# Redesigning a minibinder against peptide deformylase

A surface that mixes acidic loops, exposed backbone groups and nonpolar side chains poses a chemical problem: a binder has to cover the nonpolar parts while compensating the polar ones for the water they lose. Such is the site considered here, on peptide deformylase from Rickettsia canadensis.

Target sequence: MSILPIVTAPDERLKQKSHRVLEVTDQTRKFMDDMLKTMYHEDAAGLAAVQVGILKRILVIDIKDHDPVERPKDFYPLFIVNPDIIDKSEELVTANEGCISVPRQRVEVARPESIKIKYLDYHNKQQELEANDWLARVIQHEYDHLEGKLMIDYLSSLKRDVVLRKLKKLKNNIV

Starting binder sequence: RKPTFAERMFEKFPKMKLRVAARDLREALEAGDGEGAREAAERYAYLVANRDEILERYLRLQF

Structure prediction before any mutation:
Amino acid sequence: MSILPIVTAPDERLKQKSHRVLEVTDQTRKFMDDMLKTMYHEDAAGLAAVQVGILKRILVIDIKDHDPVERPKDFYPLFIVNPDIIDKSEELVTANEGCISVPRQRVEVARPESIKIKYLDYHNKQQELEANDWLARVIQHEYDHLEGKLMIDYLSSLKRDVVLRKLKKLKNNIV
Amino acid sequence: RKPTFAERMFEKFPKMKLRVAARDLREALEAGDGEGAREAAERYAYLVANRDEILERYLRLQF
């Protein structure tokens, strides 16, 4: 069990598209367990593998403490490998988002209210999930990471550039 | 003004969690599960006593 180092903007790995995984093996599960521990350590709702420097299409999600929908026992944590978004609502909702890879920033983002995804789970089994509200939003946020997209990419290019300069200064610890 | 997304979710979440904790407490008491009853009661008490902190977490959720 390890806490993995967090990759923060403007690291170029965050701009890269992550690669599909052939199958979920014991090695994949060990990595996902480390991702989950890292996510909890950062007090985050989700984590994509690229945020710990690994360009694989793997997400971990736990919103048990924010989800207004009662779920089956052991529904969380979610382990999501090779996700494909196969349906999106026409209805969009705008909400305030934060990201551990973009520290100290929050962005208003419009996203579909609900989605349907296909993925491989922790046990290498194909699953489908219909999600709405918080769960849909978190899945889409993490999915964007797999596409090399950050929440700041929804800003104007001017505002995004200001944020990136702040993050570079913070990362270099220049006063 | 219209409630924000987070405000809408916060309206639903505590009510659901309180209902679940109360149900779990009742079921644990019926089963003679003292540890389960204590855990359910503690969850209920936490939700009641910490409403402002829970709202703050909703407003500052990190994805």

All structures and changes in binding described here are computed predictions, not experimental observations.

The 63-residue binder has two helices and a C-terminal tail. Its first helix lies against the target's loop from Lys64 to Glu70 and a patch around target Trp134. The second helix meets target His66, and the tail forms backbone hydrogen bonds with target Ala45, Gly46 and Gly98. Each mutant is made from the working design, the best binder so far, and compared with it. Mutations always refer to the binder.

## K2P + F13Y + E53K

Binder Phe13, in the first helix, rests against target Asp65 through Pro68. Lys2 near the binder's N-terminus and Glu53 in its second helix make no lasting contact with the target. The mutant scores far above the starting design and becomes the working design.

Tyr13 keeps the ring's packing and adds a hydrogen bond to the backbone of target Asp65, while binder Lys17 loses its bond to the backbone of target Lys64. Pro2 and Lys53 stay out of the interface. The new hydroxyl may help, but with three simultaneous mutations none can be given the credit.

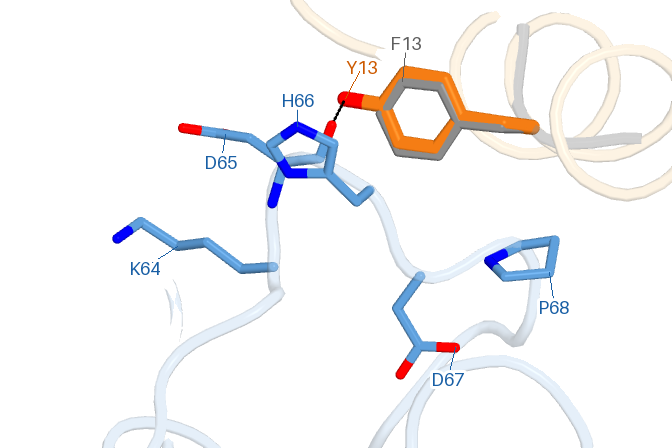
F13Y beside target Lys64 through Pro68, with the old side chain in gray, the new one in orange and target residues in blue. Only one of the repeated predictions is pictured each time, with dashes for its possible hydrogen bonds; the text counts only contacts that most of the models share.

## M9S + K12N + M16R

All three first-helix residues touch target Pro68. Met9 also meets target Asp133 and Trp134, Lys12 forms a salt bridge with that aspartate, and Met16 lies against target Val69 and Glu70. This mutant scores far below the working design and is discarded.

No reliable bound arrangement emerges, so new contacts cannot be assigned. Losing two nonpolar side chains and a salt bridge together plausibly undermines this face of the helix.

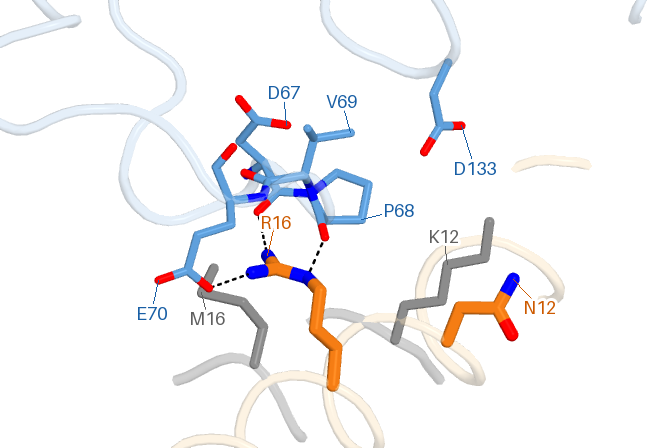
M16R and K12N with target Asp67 through Glu70 and Asp133.

## Y58F + L59K + F63I

In the second helix, Tyr58 packs against target His66 and hydrogen-bonds to its backbone, while Leu59 only grazes target Arg106. The terminal Phe63 sits among target Glu97, Trp134, Arg137, Val138 and His141. The result is about level with the working design, which is retained.

Phe58 keeps the packing without the hydrogen bond, and Lys59 remains peripheral. Ile63 loses target Trp134 and the backbone bond to target Gly46, but binder Arg57 gains contacts with target Asp65 and His66. These gains and losses may offset one another.

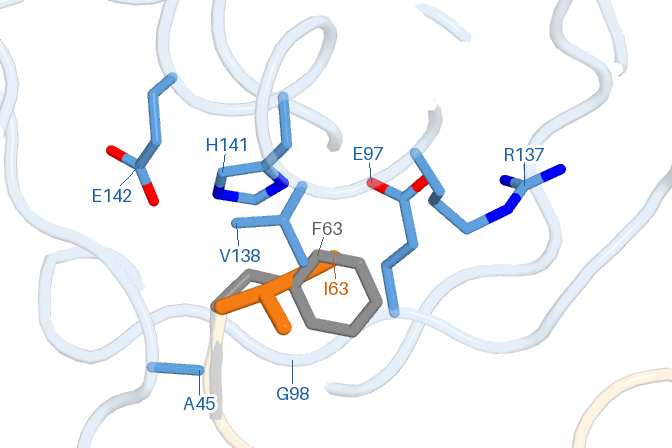
F63I among target Glu97, Gly98, Arg137, Val138 and His141.

## F63L

Binder Phe63 occupies the pocket beside target His141, its backbone bonded to target Gly46 and Gly98. With leucine in its place, the mutant scores about the same and is not carried forward.

Leu63 preserves both backbone bonds and most of the packing, though not that with target Val138. Binder Phe5 now reaches target Arg137, and binder Arg57 bonds to the backbone of target Asp65. The pocket apparently does not require an aromatic ring.

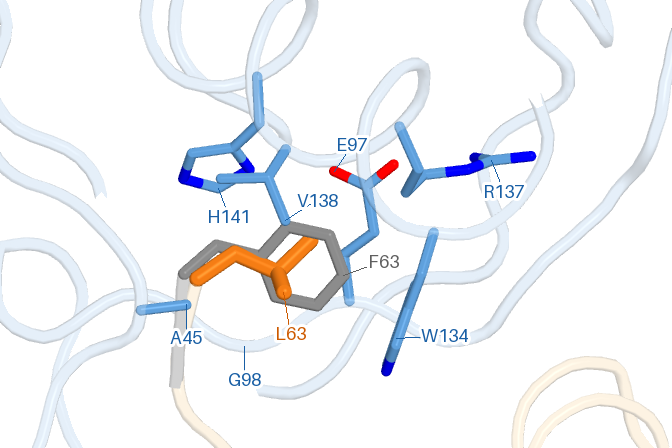
F63L with target Glu97, Trp134, Arg137, Val138 and His141.

## M16L + F63K

Binder Met16 covers target Pro68 through Glu70, while Phe63 seats the binder's tail in its pocket. Replacing both gives a mutant that scores far below the working design, and neither mutation is kept.

The binder can no longer be placed with confidence. A likely cost is burying a charged lysine in a partly nonpolar pocket beside target Arg137, although the shorter, branched Leu16 could also contribute.

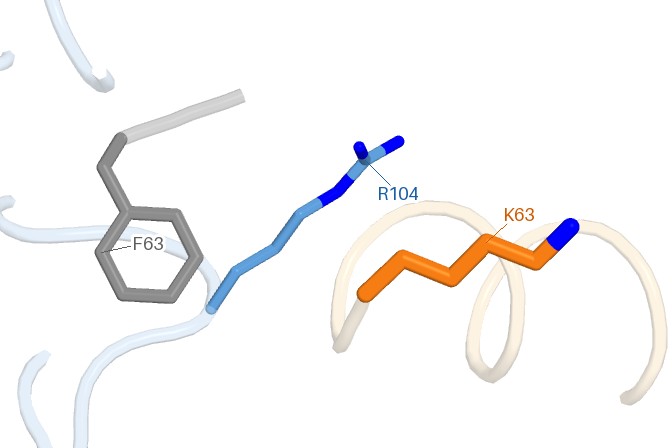
F63K, with the old binder laid onto the new pose and target Arg104 drawn.

## Y58F

This mutation removes the hydroxyl from binder Tyr58, which contacts target His66 and bonds to its backbone. The mutant scores on a par with the working design, so tyrosine stays.

Phe58 touches target His66 and Trp134. Binder Arg57 gains packing on the target loop and a bond to the backbone of its Asp65, while binder Phe63 loses target Val138. The hydroxyl seems dispensable, perhaps because the arginine supplies a replacement bond.

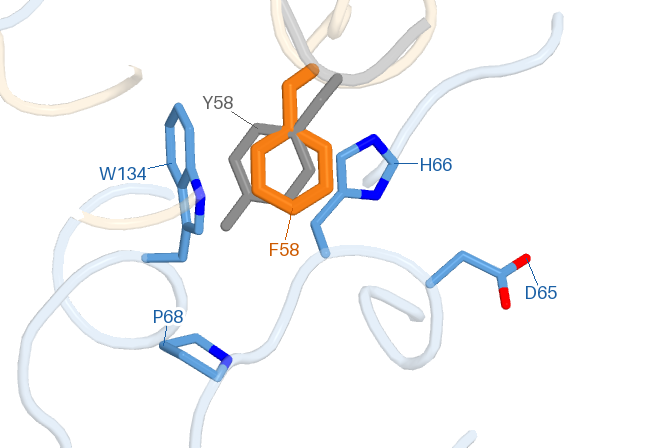
Y58F beside target Asp65, His66, Pro68 and Trp134.

## Y58F + F63L

Here binder Tyr58, on target His66, and binder Phe63, in the pocket, change together. The pair scores slightly above the working design, and both mutations are carried forward.

Phe58 still rests on target His66, and Leu63 keeps its backbone bonds while contacting target Glu97, Arg137 and His141. No new contact explains the small gain. Two mutations that are neutral separately need not be neutral together.

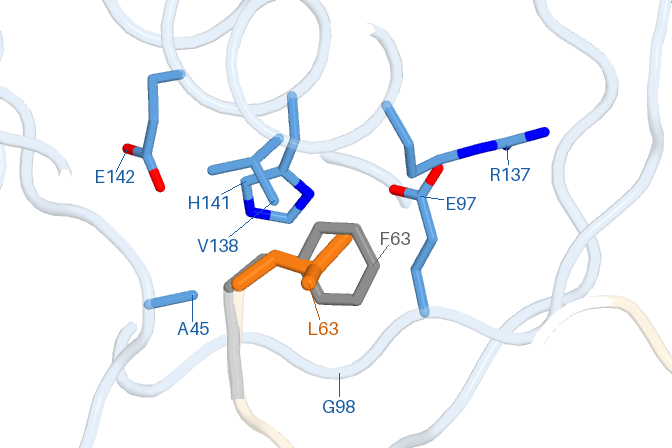
F63L in the double mutant, with target Glu97, Gly98, Arg137 and His141.

## P2K

Binder Pro2, which has no persistent target contact, reverts to lysine. The mutant scores essentially level, and the working design keeps proline.

Lys2 finds no partner either, and binder Lys12 loses its packing against target Pro68. Proline therefore seems to contribute little by itself in this background.

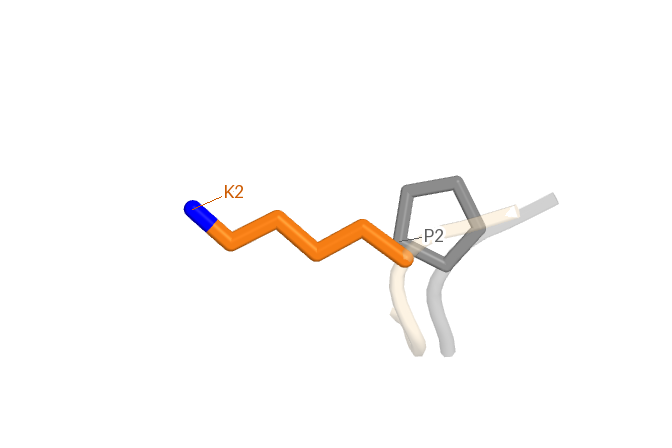
P2K, with no target residue close enough to be drawn.

## Q62L

In the tail, Gln62 lies against target Ala44, Gly98 and Ile100, pairs its backbone with target Ala45, and hydrogen-bonds to target Arg106. The leucine mutant scores below the working design and is set aside.

Leu62 retains the packing and backbone bond and even adds contact with target Cys99, but its side chain cannot hydrogen-bond to the arginine. The polar interaction appears to be worth more here than extra nonpolar contact.

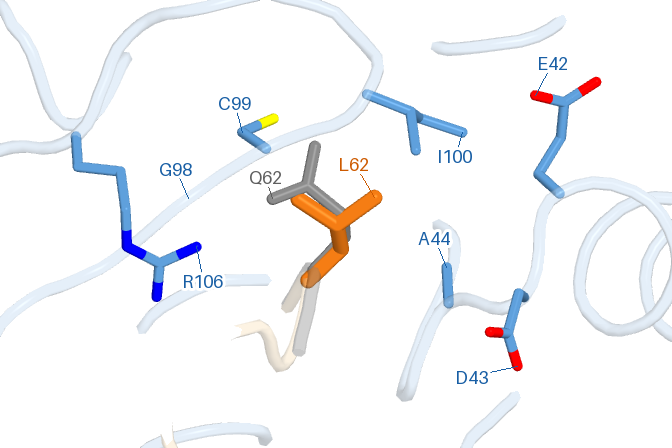
Q62L with target Ala44, Gly98, Cys99, Ile100 and Arg106.

## P14M

Pro14 lies within the binder's first helix and has no regular contact with the target. With methionine there, the mutant scores far above the working design and replaces it.

Met14 also makes no lasting contact, and binder Met9 loses its contact with target Pro68, so the interface does not explain the gain. Proline lacks the amide hydrogen needed for helical hydrogen bonding, and replacing it may let the helix present its binding face better.

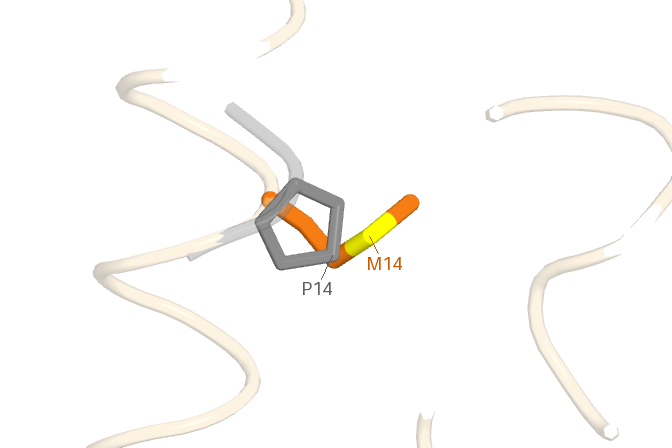
P14M, with no target residue near enough to appear.

## K53E + L63F

Two binder positions return to their starting residues: Lys53, outside the interface, and Leu63, against target Glu97, Trp134, Arg137 and His141. The mutant scores much like the working design, which stands.

Glu53 remains unengaged, Phe63 regains target Val138, and binder Met16 picks up target Val69. The added contacts bring no evident benefit, consistent with a pocket that accepts either nonpolar residue.

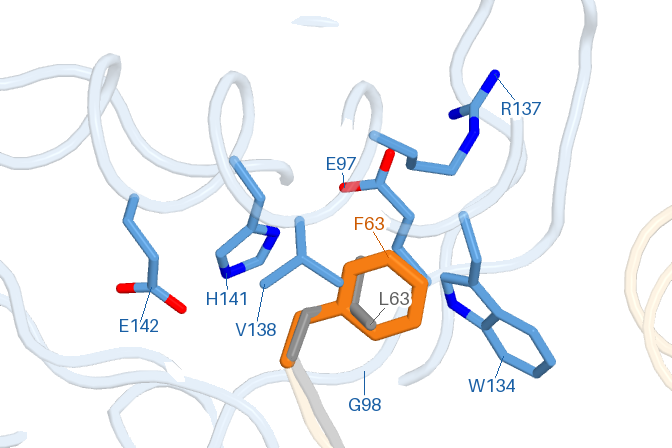
L63F among target Glu97, Trp134, Arg137, Val138 and His141.

## Y13F

In the working design, binder Tyr13 lies along target Asp65 through Pro68, now without its earlier hydrogen bond. Phenylalanine scores about equally, and tyrosine is retained.

Phe13 covers the same residues. Binder Arg57 loses its bond to target Asp65 and its packing on target His66, while the backbone of binder Arg60 gains a bond to target Arg106. Ring packing is probably the main job at position 13. Each of the first mutant's changes has now been reversed in a later background without clear cost, leaving that large gain unassigned.

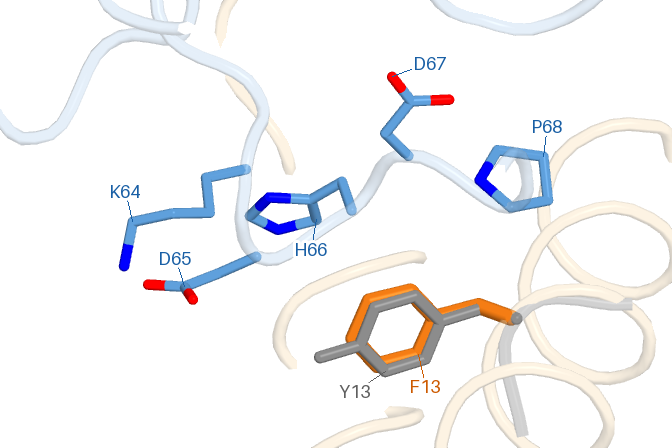
Y13F alongside target Lys64 through Pro68.

## M9I + M16R + L63F

Binder Met9 contacts target Asp133 and Trp134, binder Met16 contacts target Pro68 and Glu70, and Leu63 holds the tail in the pocket. This combination scores below the working design and is not adopted.

Ile9 keeps its partners and adds target Pro68, while Phe63 adds target Val138. Arg16 leaves the proline and forms a salt bridge with target Glu70, but binder Val20 and Arg23 lose their contacts with that glutamate, and binder Phe58 loses target Trp134. The new salt bridge may simply displace the one from Arg23, although the effect of M16R is not isolated.

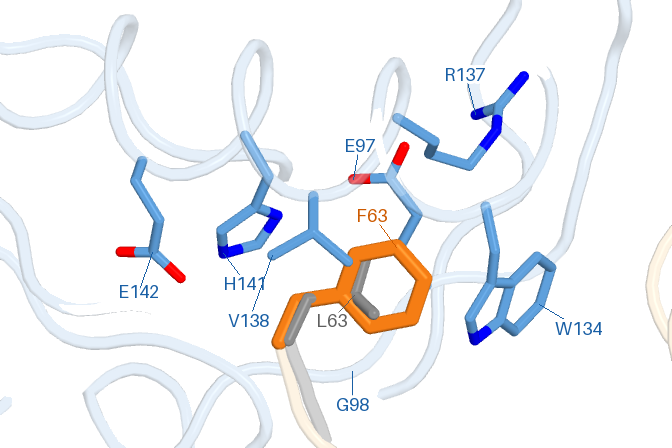
L63F in the triple mutant, with target Trp134, Arg137, Val138 and His141.

## M9E

Binder Met9, against target Asp133 and Trp134, becomes glutamate. The mutant scores roughly level with the working design, so methionine remains.

Glu9 keeps both contacts despite bringing a negative charge close to the aspartate. Its methylene groups may supply enough packing while water screens the carboxylate.

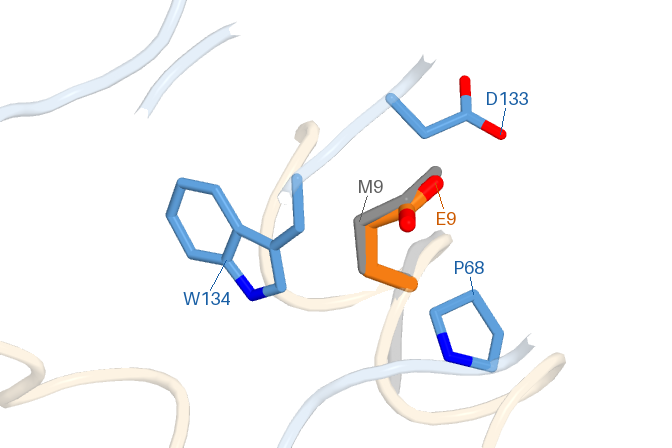
M9E near target Pro68, Asp133 and Trp134.

## The resulting design and what the target wants

The best design is the one established by P14M. It carries K2P + F13Y + P14M + E53K + Y58F + F63L and scores far above the start, with a confidently predicted interface.

Final binder sequence: RPPTFAERMFEKYMKMKLRVAARDLREALEAGDGEGAREAAERYAYLVANRDKILERFLRLQL

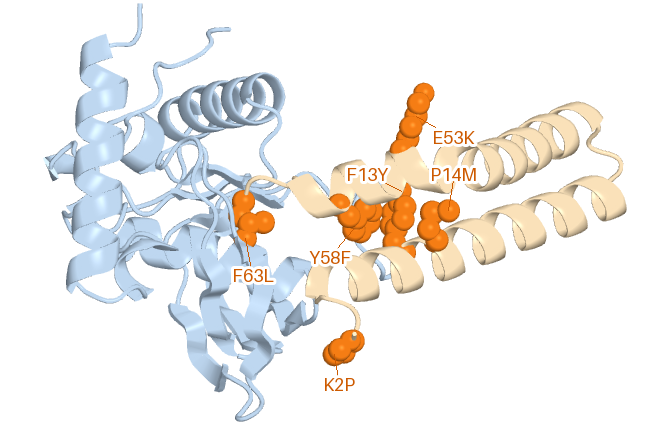
The final complex, with the target in pale blue, the binder in pale orange and side chains that differ from the start as orange spheres.

The predictions favor a tail whose backbone bonds to target Ala45, Gly46, Gly98 and Arg106. Binder Leu61 packs against target Ala45, His66 and Trp134. Position 62 favors glutamine, with its hydrogen bond to target Arg106, over leucine. Position 63 suits a sizeable nonpolar residue such as leucine or phenylalanine, whereas lysine is suspect.

Along the helices, either phenylalanine or tyrosine serves at binder positions 13 and 58, against the target loop around His66. Binder Phe5 and Met9 cover target Trp134, though position 9 also tolerates glutamate. Positive side chains meet the target's acids, with binder Lys12 at Asp133 and binder Arg19 and Arg23 at Glu70.

The predictions also favor methionine over proline at binder position 14, away from the interface. They argue against making positions 9, 12 and 16 polar in the combination tried, and for keeping Met16: every mutant that replaces it scores lower, though always alongside other mutations.